Mutating an antibody Fv against 40S ribosomal protein S7 from Phtheirospermum japonicum

The target, whose residues carry no prefix below: MYTGAQKVHKDKDAEPTEFEENVAQALFDLENTNTEIKSDLKDLYINSALQIDISGGRKAVVIHVPYRLRKAFRKIHPRLVRELEKKFSGKVNILI

The starting Fv, with heavy (H:) and light (L:) chains each numbered sequentially: VH: QVQLVQSGAEVKKPGASVKVSCKASGYKLTFRGINWVRQATGQGLEWMGGMDPYKGEAGYAQKFQGRVTMTTNTAISTAYMELSSLRSEDTAVYYCVRASGKYRDKDKGLWFDPWGQGTLVTVSS VL: QSVLTQPPSASGTPGQRVTISCSGSSSIIGSNRVSWYQQLPGTAPKLLIYSDDDRPSGVPDRFSGSKSGTSASLAIGGLQSEDEADYYCAAVDDSLDGGMVFGGGTRLTVL

The predicted pose of the binder on its target:
């Protein structure tokens, strides 16, 4: 069964947080609906995601990805960040 | 904590139907599949079918095809299994289980964690 | 009649190492990963091993899984009286359109 769960991989298969589930689900939705980046997302996943408060009442989204996927994420970075910022509050940061 | 809590025991007559509920908490029901497994007294575990709660699609073991229906109500995080045309050999404990999987290569890794507490369905005249 | 074959029973004394086998075919264990479940008397099954040899949090490391060819094995080291239970292997069967199959179960007695 293919679900959003395939888009997040935690060490020792620990349970993802609710926010991590939401980001994984958003990646899965994009893979199924966005024909331009579908093939680029197919084998991608994240390690973690969290939303933090920064100065001035602003928020940021911090997403960690596997080092071996760094080039694949960089390839689609502007498009992926744009799509994720439509769904989540805060500037999206994808870190390796 | 991830939990699956099932509805209470049922006593049914042959020919009736039973619908068992399974309430999920601690995760989004649409994020992982719910499967159903049964166990007759003193017998082994038998897979009945699985449900993709995101797409709303179910797949059933051939033995139960035509008698079983698996559904979800995502608004209340609850999965259901309905078994019709009950017979005495359907007397069993019915478990809902959350399915998890890995997609590393072509091989499939599927496992069930957690399990619901079980629902005894007794079919007798 | 299970497509995954387990011995119906096994036994050992406290402190011993026991193994429980699970034999399948190329379309089951040969292609797909095995999970193991422990069922204590009167309780629901509990995940013991997944993905052939991984342990979930809370399962002691004296439980271990392995796979070779079309056969899988559960090993229990340092056997304890509370290990007396039924043990089931499971895997996806490619010939059943991705359906799950269970072994027939092994009743472990601690003497």
């Amino acid at each position: 069964m293919y679900t959003g769960a395939q888009k997040v991989h935690k060490d020792k298969d620990a349970e993802p947080t609710e926010f991590e589930e939401n980001v994984a689900q958003a990646l899965f939705d994009l893979e199924n609906t966005n024909t331009e980046i579908k093939s680029d997302l197919k084998d991608l996943y994240i390690n973690s995601a969290l939303q933090i408060d920064i100065s001035g009442g602003r928020k940021a989204v911090v997403i960690h990805v596997p080092y071996r996927l760094r080039k694949a994420f960089r390839k689609i970075h502007p498009r992926l960040v744009r799509e994720l910022e439509k769904k989540f509050s805060g500037k999206v940061n994808i870190l390796i | 904590q991830v939990q699956l809590v099932q509805s209470g025991a049922e006593v049914k007559k042959p020919g009736a139907s039973v619908k068992v509920s399974c309430k999920a908490s601690g995760y989004k029901l649409t994020f992982r599949g719910i499967n159903w497994v049964r166990q007759a007294t003193g017998q082994g575990l038998e897979w009945m079918g699985g449900m993709d709660p995101y797409k709303g699609e179910a797949g059933y073991a051939q033995k139960f095809q035509g008698r079983v229906t698996m559904t979800t109500n995502t608004a209340i995080s609850t999965a259901y299994m309905e078994l019709s045309s009950l017979r005495s050999e359907d007397t069993a404990v019915y478990y809902c289980v959350r399915a998890s999987g890995k997609y590393r290569d072509k091989d499939k890794g599927l496992w069930f964690d957690p399990w619901g507490q079980g629902t005894l369905v007794t079919v007798s005249s | 009649q299970s497509v995954l074959t387990q011995p119906p029973s096994a036994s050992g004394t406290p402190g011993q190492r026991v193994t429980i086998s699970c034999s399948g075919s190329s379309s089951i264990i040969g292609s797909n990963r095995v999970s193991w479940y422990q069922q204590l008397p009167g309780t629901a099954p509990k995940l013991l091993i997944y993905s052939d040899d991984d342990r979930p949090s809370g399962v002691p490391d004296r439980f271990s899984g392995s796979k070779s060819g079309t056969s899988a094995s559960l090993a229990i080291g340092g056997l304890q009286s509370e290990d007396e239970a039924d043990y089931y292997c499971a895997a996806v069967d490619d010939s059943l359109d991705g359906g799950m199959v269970f072994g027939g179960g092994t009743r472990l007695t601690v003497l």

All structures and binding effects described here were predicted by computation, and none is an experimental result.

The first candidate, L:Y50L, underperformed the starting design in silico. The framework residue L:Tyr50 had rested against Asp13 and hydrogen-bonded to it. Leucine cannot form that bond, which may have mattered, but the variant had no reliable pose to inspect. The starting design remained the reference.

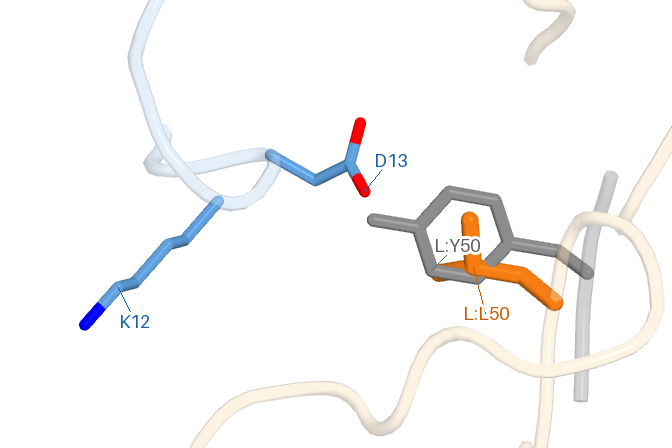
L:Y50L near Lys12 and Asp13, with the old side chain gray, the new one orange and target residues blue. Throughout, dashed lines are the polar contacts of just the one model drawn; a bond that most other predictions lack is treated as absent in the text.

Combining H:Y54F, H:Y103S and L:Y50L was computed to be strongly unfavorable. In CDR-H2, H:Tyr54 had lain against Phe28 and hydrogen-bonded to Asp29; in CDR-H3, H:Tyr103 had touched Tyr2 and bonded to the Met1 backbone. Removing three tyrosines plausibly cost both polar and aromatic contact, though no dependable complex emerged to confirm it.

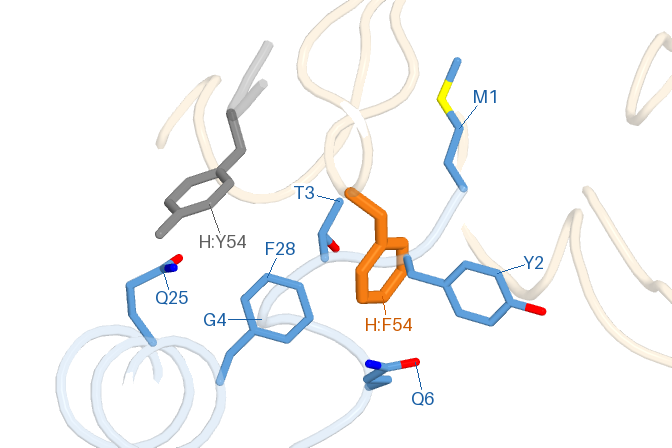
H:Y54F overlaid on the earlier pose, near Thr3, Gln25 and Phe28.

H:Y27F, H:R32M and L:Y50R together also underperformed badly in silico. In CDR-H1, H:Tyr27 had only grazed Glu21, while H:Arg32 had leaned on Ala5. An arginine at L:50 might have paired with Asp13, but would also have sat near the positive Lys12. The binding mode was unresolved, leaving the cause open.

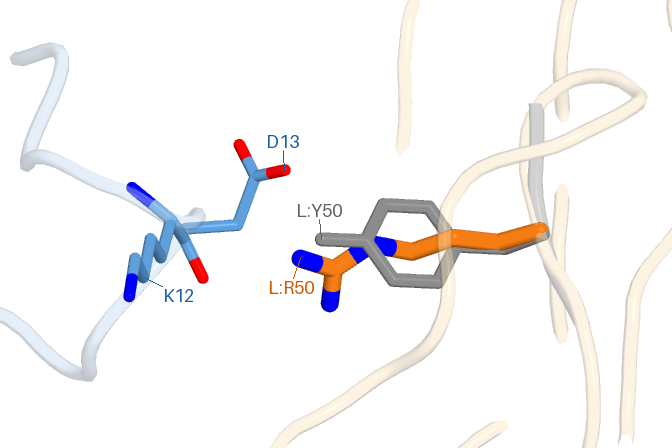
L:Y50R overlaid on the earlier pose, beside Lys12 and Asp13.

The single mutation H:K102G was computed to be favorable. It traded a CDR-H3 salt bridge with Asp13 for a backbone hydrogen bond to Gln6. Nearby, H:Tyr103 moved from Tyr2 to His9, while H:Lys28 gained contact with Glu21 and H:Phe31 with Gln25. Glycine's flexibility and lack of a side chain probably let the loop settle against the target's N-terminal segment. This candidate became the reference.

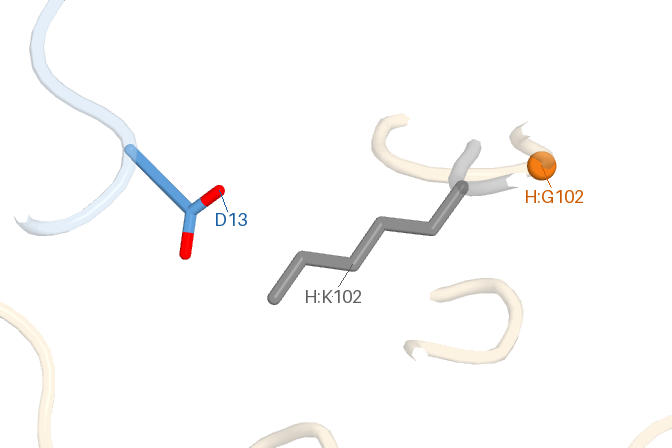
H:K102G, shown with Asp13.

Adding H:K28R, H:G33L and H:S100N gave a candidate that outperformed the reference in silico. H:Gly33 had scarcely reached Met1, whereas leucine extended CDR-H1 onto Met1 and Thr3. H:Arg28 kept the lysine's hydrogen bond to Asn22 but not its packing against Glu21, and H:Phe31 lost Gln25. Neither residue at H:100 engaged the target steadily. The added nonpolar contact was a plausible contributor, but was not tested alone. All three mutations were carried forward.

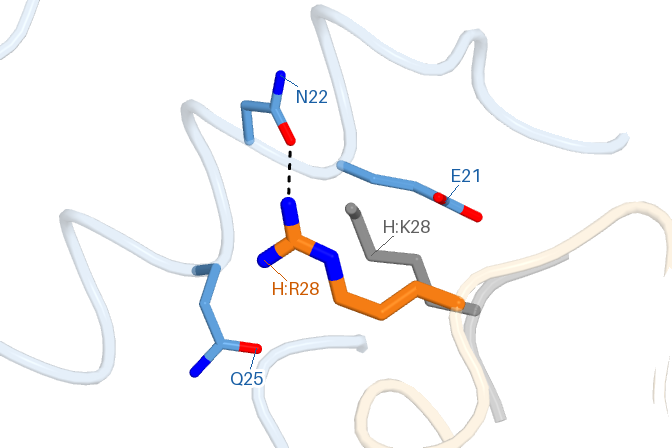
H:K28R beside Glu21, Asn22 and Gln25.

A large unfavorable change was computed for H:L33I, H:Y54N and H:G102E. Isoleucine preserved the contacts with Met1 and Thr3, but H:Asn54 only skimmed Gln25 and Phe28 and lost the tyrosine's bond to Asp29. H:Glu102 pressed against Gln6 without glycine's backbone bond. CDR-H3 also lost its contacts from H:Tyr103 to His9, H:Arg104 to the Lys42 backbone and H:Lys108 to Asp13, suggesting that the loop had been displaced.

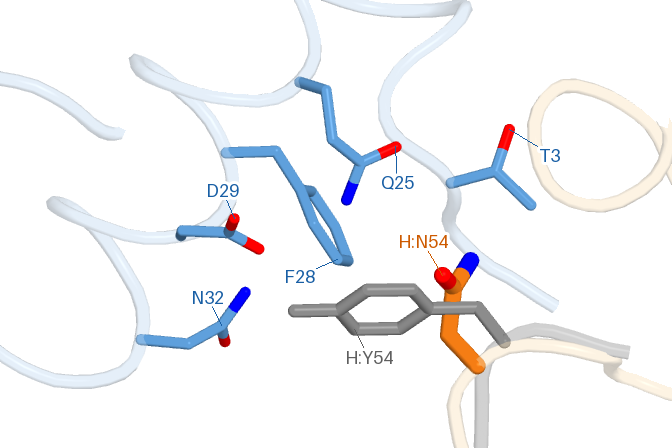
H:Y54N among Thr3, Gln25, Phe28, Asp29 and Asn32.

L:P56R, in CDR-L2, underperformed in silico. The proline had made no lasting contact, and the arginine only brushed Asp13, forming no salt bridge. L:Ser57 gained hydrogen bonds to Asp13, but that residue lost its salt bridge with H:Lys108, its packing with H:Trp111 and its bond to L:Tyr50. The new charge appeared to reshuffle the partners of Asp13 without strengthening the site.

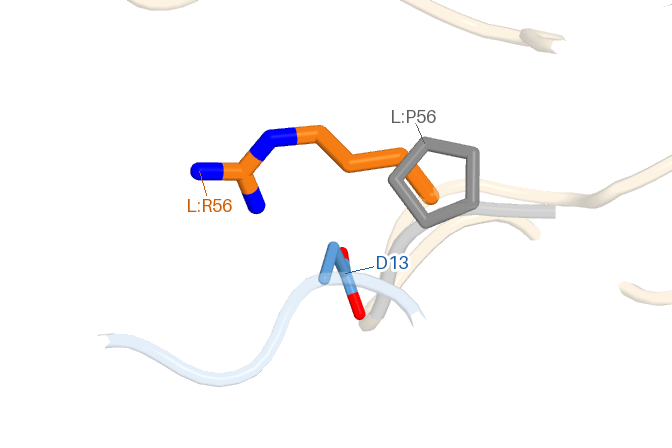
L:P56R next to Asp13.

The set H:R32K, H:R104M and H:K108R was computed to be highly unfavorable. H:Arg104 had tied several parts of the target together, packing against Tyr2 and Lys42, hydrogen-bonding with Gln6 and the Lys42 backbone, and forming a salt bridge with Glu31. Methionine cannot supply that charge or side-chain hydrogen bonding. This was a likely cost, although the charge-preserving swaps at H:32, by Ala5, and H:108, by Asp13, could not be cleared without a trustworthy pose.

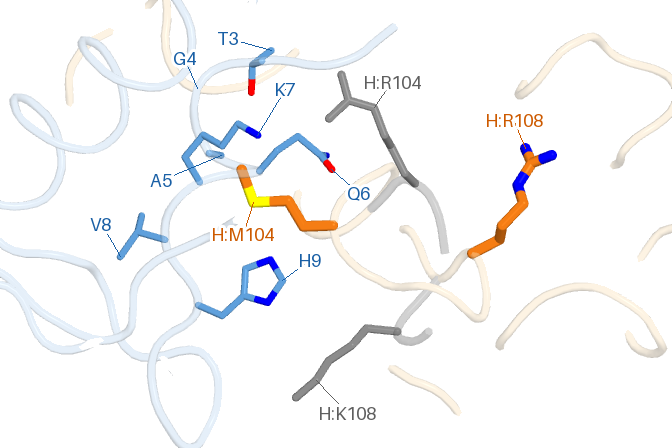
H:R104M and H:K108R overlaid on the earlier pose, along the target from Thr3 to His9.

With H:F31Y, H:R32L and H:L33I, the Fv underperformed severely in silico. H:Phe31 had nestled among Gly4, Ala5, Val8, Glu21 and Ala24, with a backbone hydrogen bond to Thr3. A tyrosine hydroxyl may have been hard to accommodate in that largely nonpolar pocket. However, the neighbors contacting Ala5, Met1 and Thr3 changed too, and the complex could not be placed with confidence.

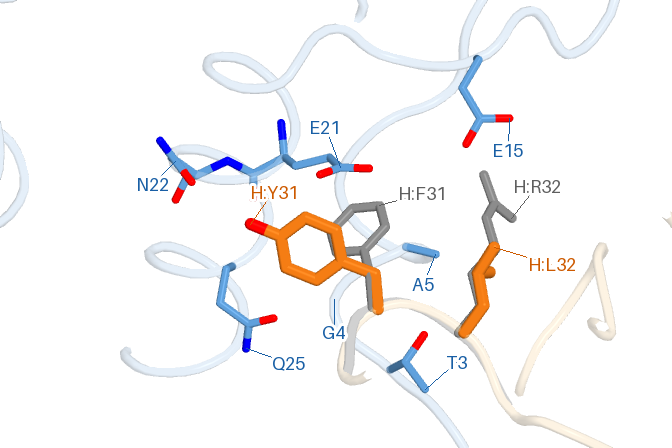
H:F31Y and H:R32L overlaid on the earlier pose, near Gly4, Ala5, Glu15 and Glu21.

H:Y54D, L:Y50L and L:G98N jointly outperformed the reference in silico. H:Asp54 gave up the tyrosine's contacts with Gln25, Phe28 and Asp29, and position L:98 in CDR-L3 stayed clear of the target. L:Leu50 packed against Lys12 and Asp13 in place of the tyrosine's hydrogen bonds. Meanwhile, H:Asp107 gained packing and a hydrogen bond with His9, and H:Lys108 switched from Asp13 to the Lys10 backbone. H:Trp111 left Asp13, and the likely repulsion between L:Asp54 and Asp13 disappeared. These shifts may have outweighed the losses. Since L:Y50L alone had been unfavorable in the starting design, its effect seemed to depend on context, or to be offset here. The three mutations entered the reference.

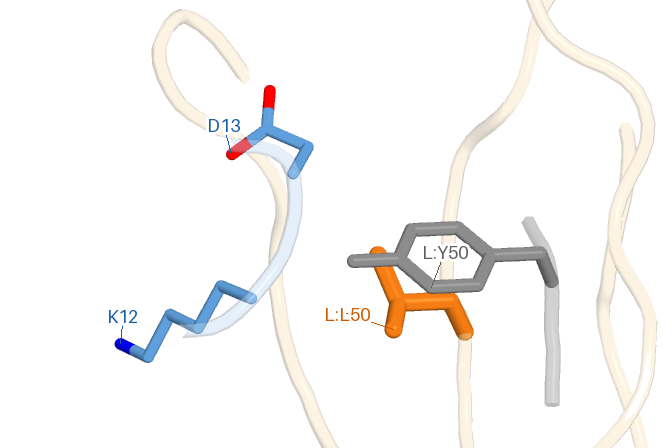
L:Y50L beside Lys12 and Asp13.

On its own, H:F31R was computed to be very unfavorable. It replaced the ring between Ala5, Val8 and Ala24 with a flexible, charged side chain. No credible pose was obtained, and the nearby Glu21 apparently could not compensate for putting a charge in that pocket.

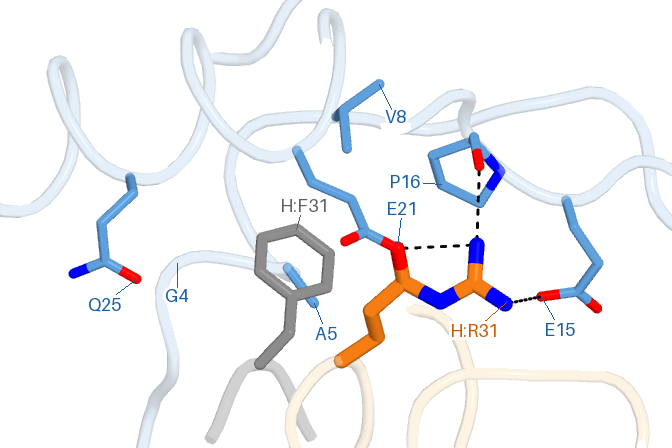
H:F31R among Gly4, Ala5, Val8, Glu15 and Glu21.

The candidate bearing H:F31V, H:G101E and L:L50N underperformed by a wide margin in silico. Valine was probably too short to fill the phenylalanine's space. Glutamate added bulk and charge at a CDR-H3 position with no steady contact, and asparagine replaced the leucine lying against Lys12 and Asp13. The structure was too uncertain to separate these effects.

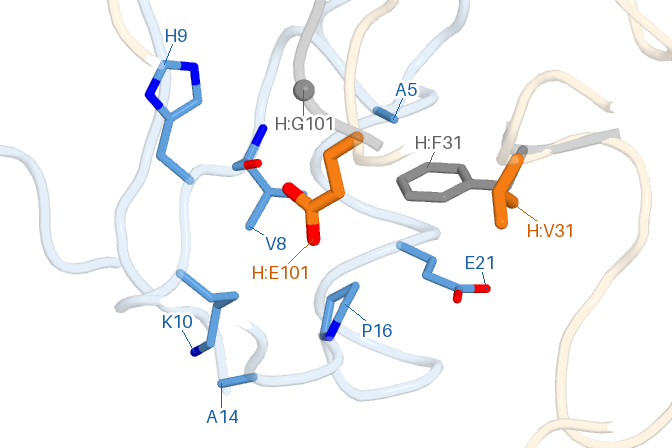
H:F31V and H:G101E overlaid on the earlier pose, near Ala5, Val8, His9 and Glu21.

H:F31L alone proved sharply unfavorable in the computation, again without a well-defined pose. Leucine kept the nonpolar character, so hydrophobicity was evidently insufficient. The pocket around Val8 and Ala24 seemed to need the size and flat shape of the phenyl ring.

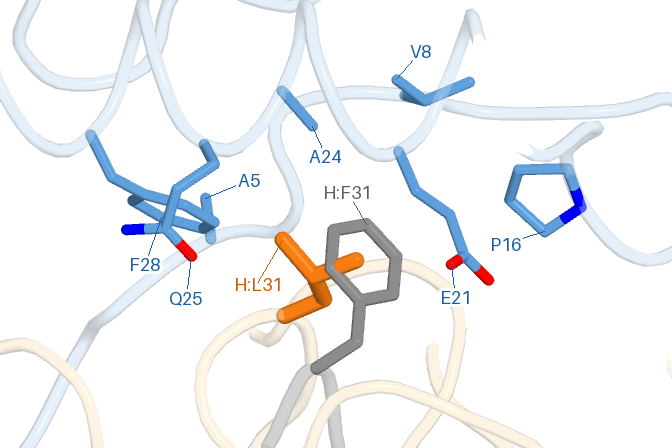
H:F31L among Ala5, Val8, Glu21 and Ala24.

Together, H:F31N, H:R98Y and L:S57K greatly underperformed in silico. They put a small polar group in the same pocket, removed the charge with which H:Arg98 had paired with Glu15, and changed a residue whose backbone had bonded to Asp13. No reliable arrangement was found. Losing the phenylalanine might have been enough, so little could be learned about the other two positions.

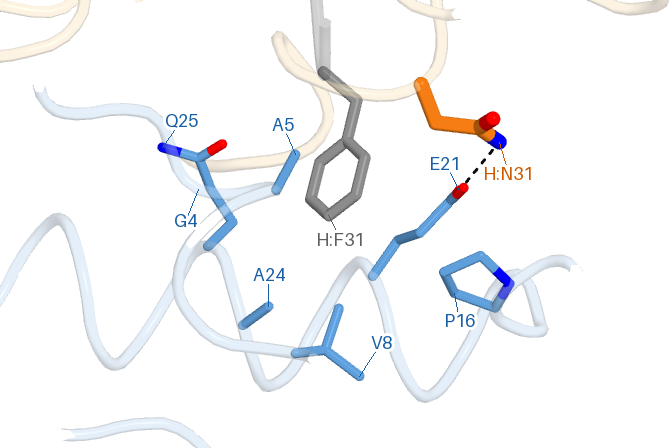
H:F31N among Gly4, Ala5, Val8, Glu21 and Ala24.

H:D105A, L:L50F and L:P56V were computed to be unfavorable as a group. H:Ala105 touched Asp43 but forfeited the aspartate's salt bridge with Arg68. L:Phe50 kept the leucine's contacts, while L:Val56 barely reached Asp13, against which the proline had packed in this reference. The H:Asp107 contacts with His9 and the H:Lys108 bond to Lys10 also vanished, pointing to a looser CDR-H3.

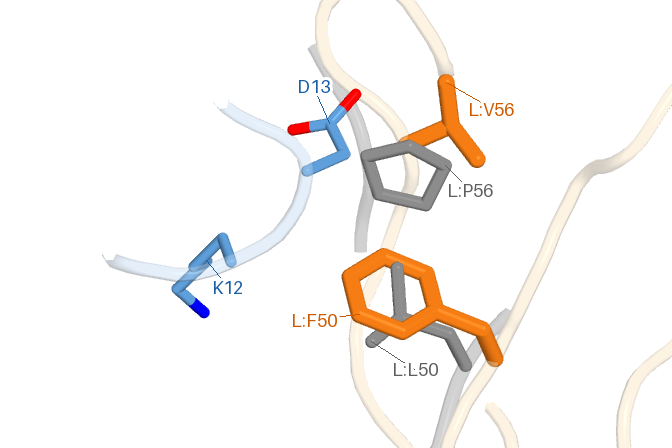
L:L50F and L:P56V beside Lys12 and Asp13.

A candidate with H:G102K, H:Y103D and L:L50F underperformed markedly in silico. The restored lysine only grazed Gln6 and lacked glycine's backbone bond. H:Asp103 abandoned the tyrosine's contacts with Gln6 and His9 for Met1, while H:Leu33 lost Thr3 and H:Asp52 lost Met1. L:Phe50 again packed against Lys12 and Asp13. Gains elsewhere, including a salt bridge from H:Arg104 to Asp43, did not offset what looked like a poorer fit along the N-terminal segment.

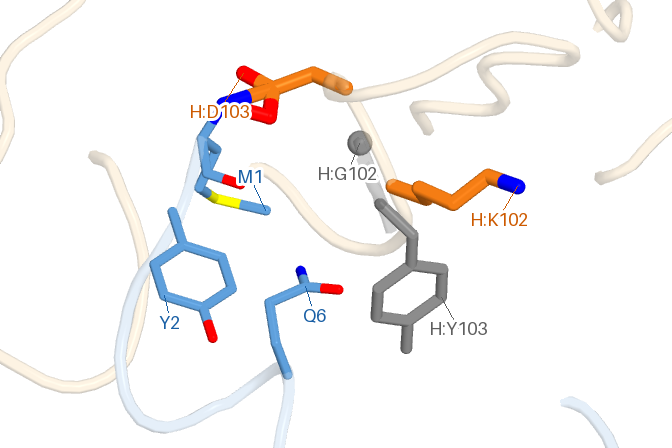
H:Y103D and H:G102K near Met1, Tyr2 and Gln6, with the earlier binder overlaid on the new pose.

The computed effect of H:Y27I, H:Y103F and L:P56L was strongly unfavorable. The original residues had, respectively, brushed Glu21, packed against Gln6 and His9, and rested on Asp13. Phenylalanine kept the ring at H:103, and the earlier contacts did not explain so large a decline. A change in loop shape was possible, but the pose was indeterminate.

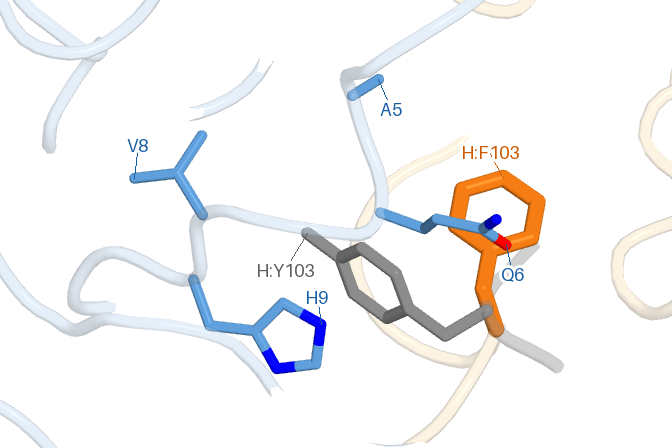
H:Y103F near Ala5, Gln6, Val8 and His9.

H:L33Y, H:D52T and L:P56K underperformed the reference in silico. H:Tyr33 retained Thr3 but lost Met1, as did the CDR-H2 position H:52 on becoming threonine. L:Lys56 packed against Asp13 without a salt bridge. H:Arg32 moved from Ala5 to pair with Glu15, and H:Asp107 lost His9. The weakened hold on Met1 and His9 may have outweighed the new charge pair.

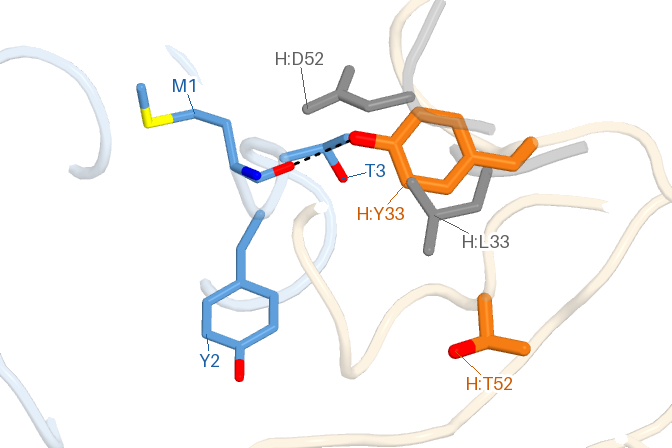
H:L33Y and H:D52T beside Met1, Tyr2 and Thr3.

The best design overall was therefore the reference carrying H:K28R, H:G33L, H:Y54D, H:S100N, H:K102G, L:Y50L and L:G98N. It far outperformed the starting Fv in silico, and its interface was predicted with confidence.

Its sequence was: VH: QVQLVQSGAEVKKPGASVKVSCKASGYRLTFRLINWVRQATGQGLEWMGGMDPDKGEAGYAQKFQGRVTMTTNTAISTAYMELSSLRSEDTAVYYCVRANGGYRDKDKGLWFDPWGQGTLVTVSS VL: QSVLTQPPSASGTPGQRVTISCSGSSSIIGSNRVSWYQQLPGTAPKLLILSDDDRPSGVPDRFSGSKSGTSASLAIGGLQSEDEADYYCAAVDDSLDNGMVFGGGTRLTVL

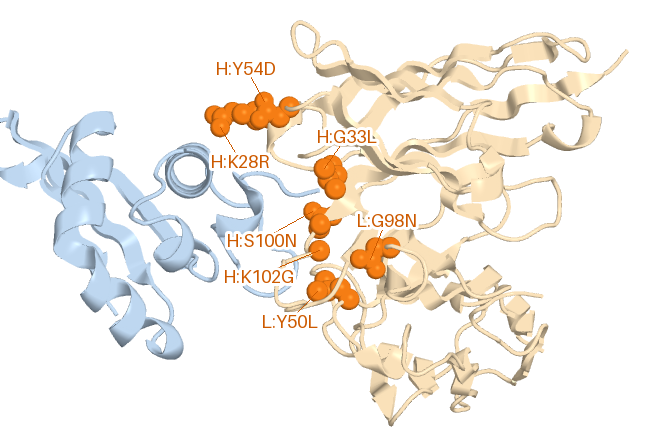
The whole final complex, with the target pale blue, the binder pale orange and side chains that differ from the start as orange spheres.

The predictions favored a binder that gripped the target's N-terminal segment and the helix bearing Glu21 and Ala24 through CDR-H1 and CDR-H3. The clearest requirement was phenylalanine at H:31, against Gly4, Ala5, Val8, Glu21 and Ala24, where neither leucine nor arginine could substitute. Glycine at H:102, with its backbone bonded to Gln6, was the only gain isolated by a single mutation. Leucine at H:33 against Met1 and Thr3, and tyrosine at H:103 against Gln6 and His9, were supported only by combined changes.

Around that core, the favored model matched charges: H:Arg28 with Glu18 and Glu21, H:Arg98 with Glu15, H:Arg104 with Glu31, and H:Asp105 with Arg68. H:Asp107 and H:Lys108 supplied hydrogen bonds to His9 and the Lys10 backbone, while L:Leu50, L:Pro56 and L:Ser57 held the Lys12 and Asp13 stretch. The contact with Phe28 was dispensable in this setting. The predictions argued against replacing H:Phe31, putting long charged side chains at H:102, disturbing the CDR-H3 contacts with Gln6 and His9, or adding positive charge at L:50 or L:56 simply because Asp13 lay nearby.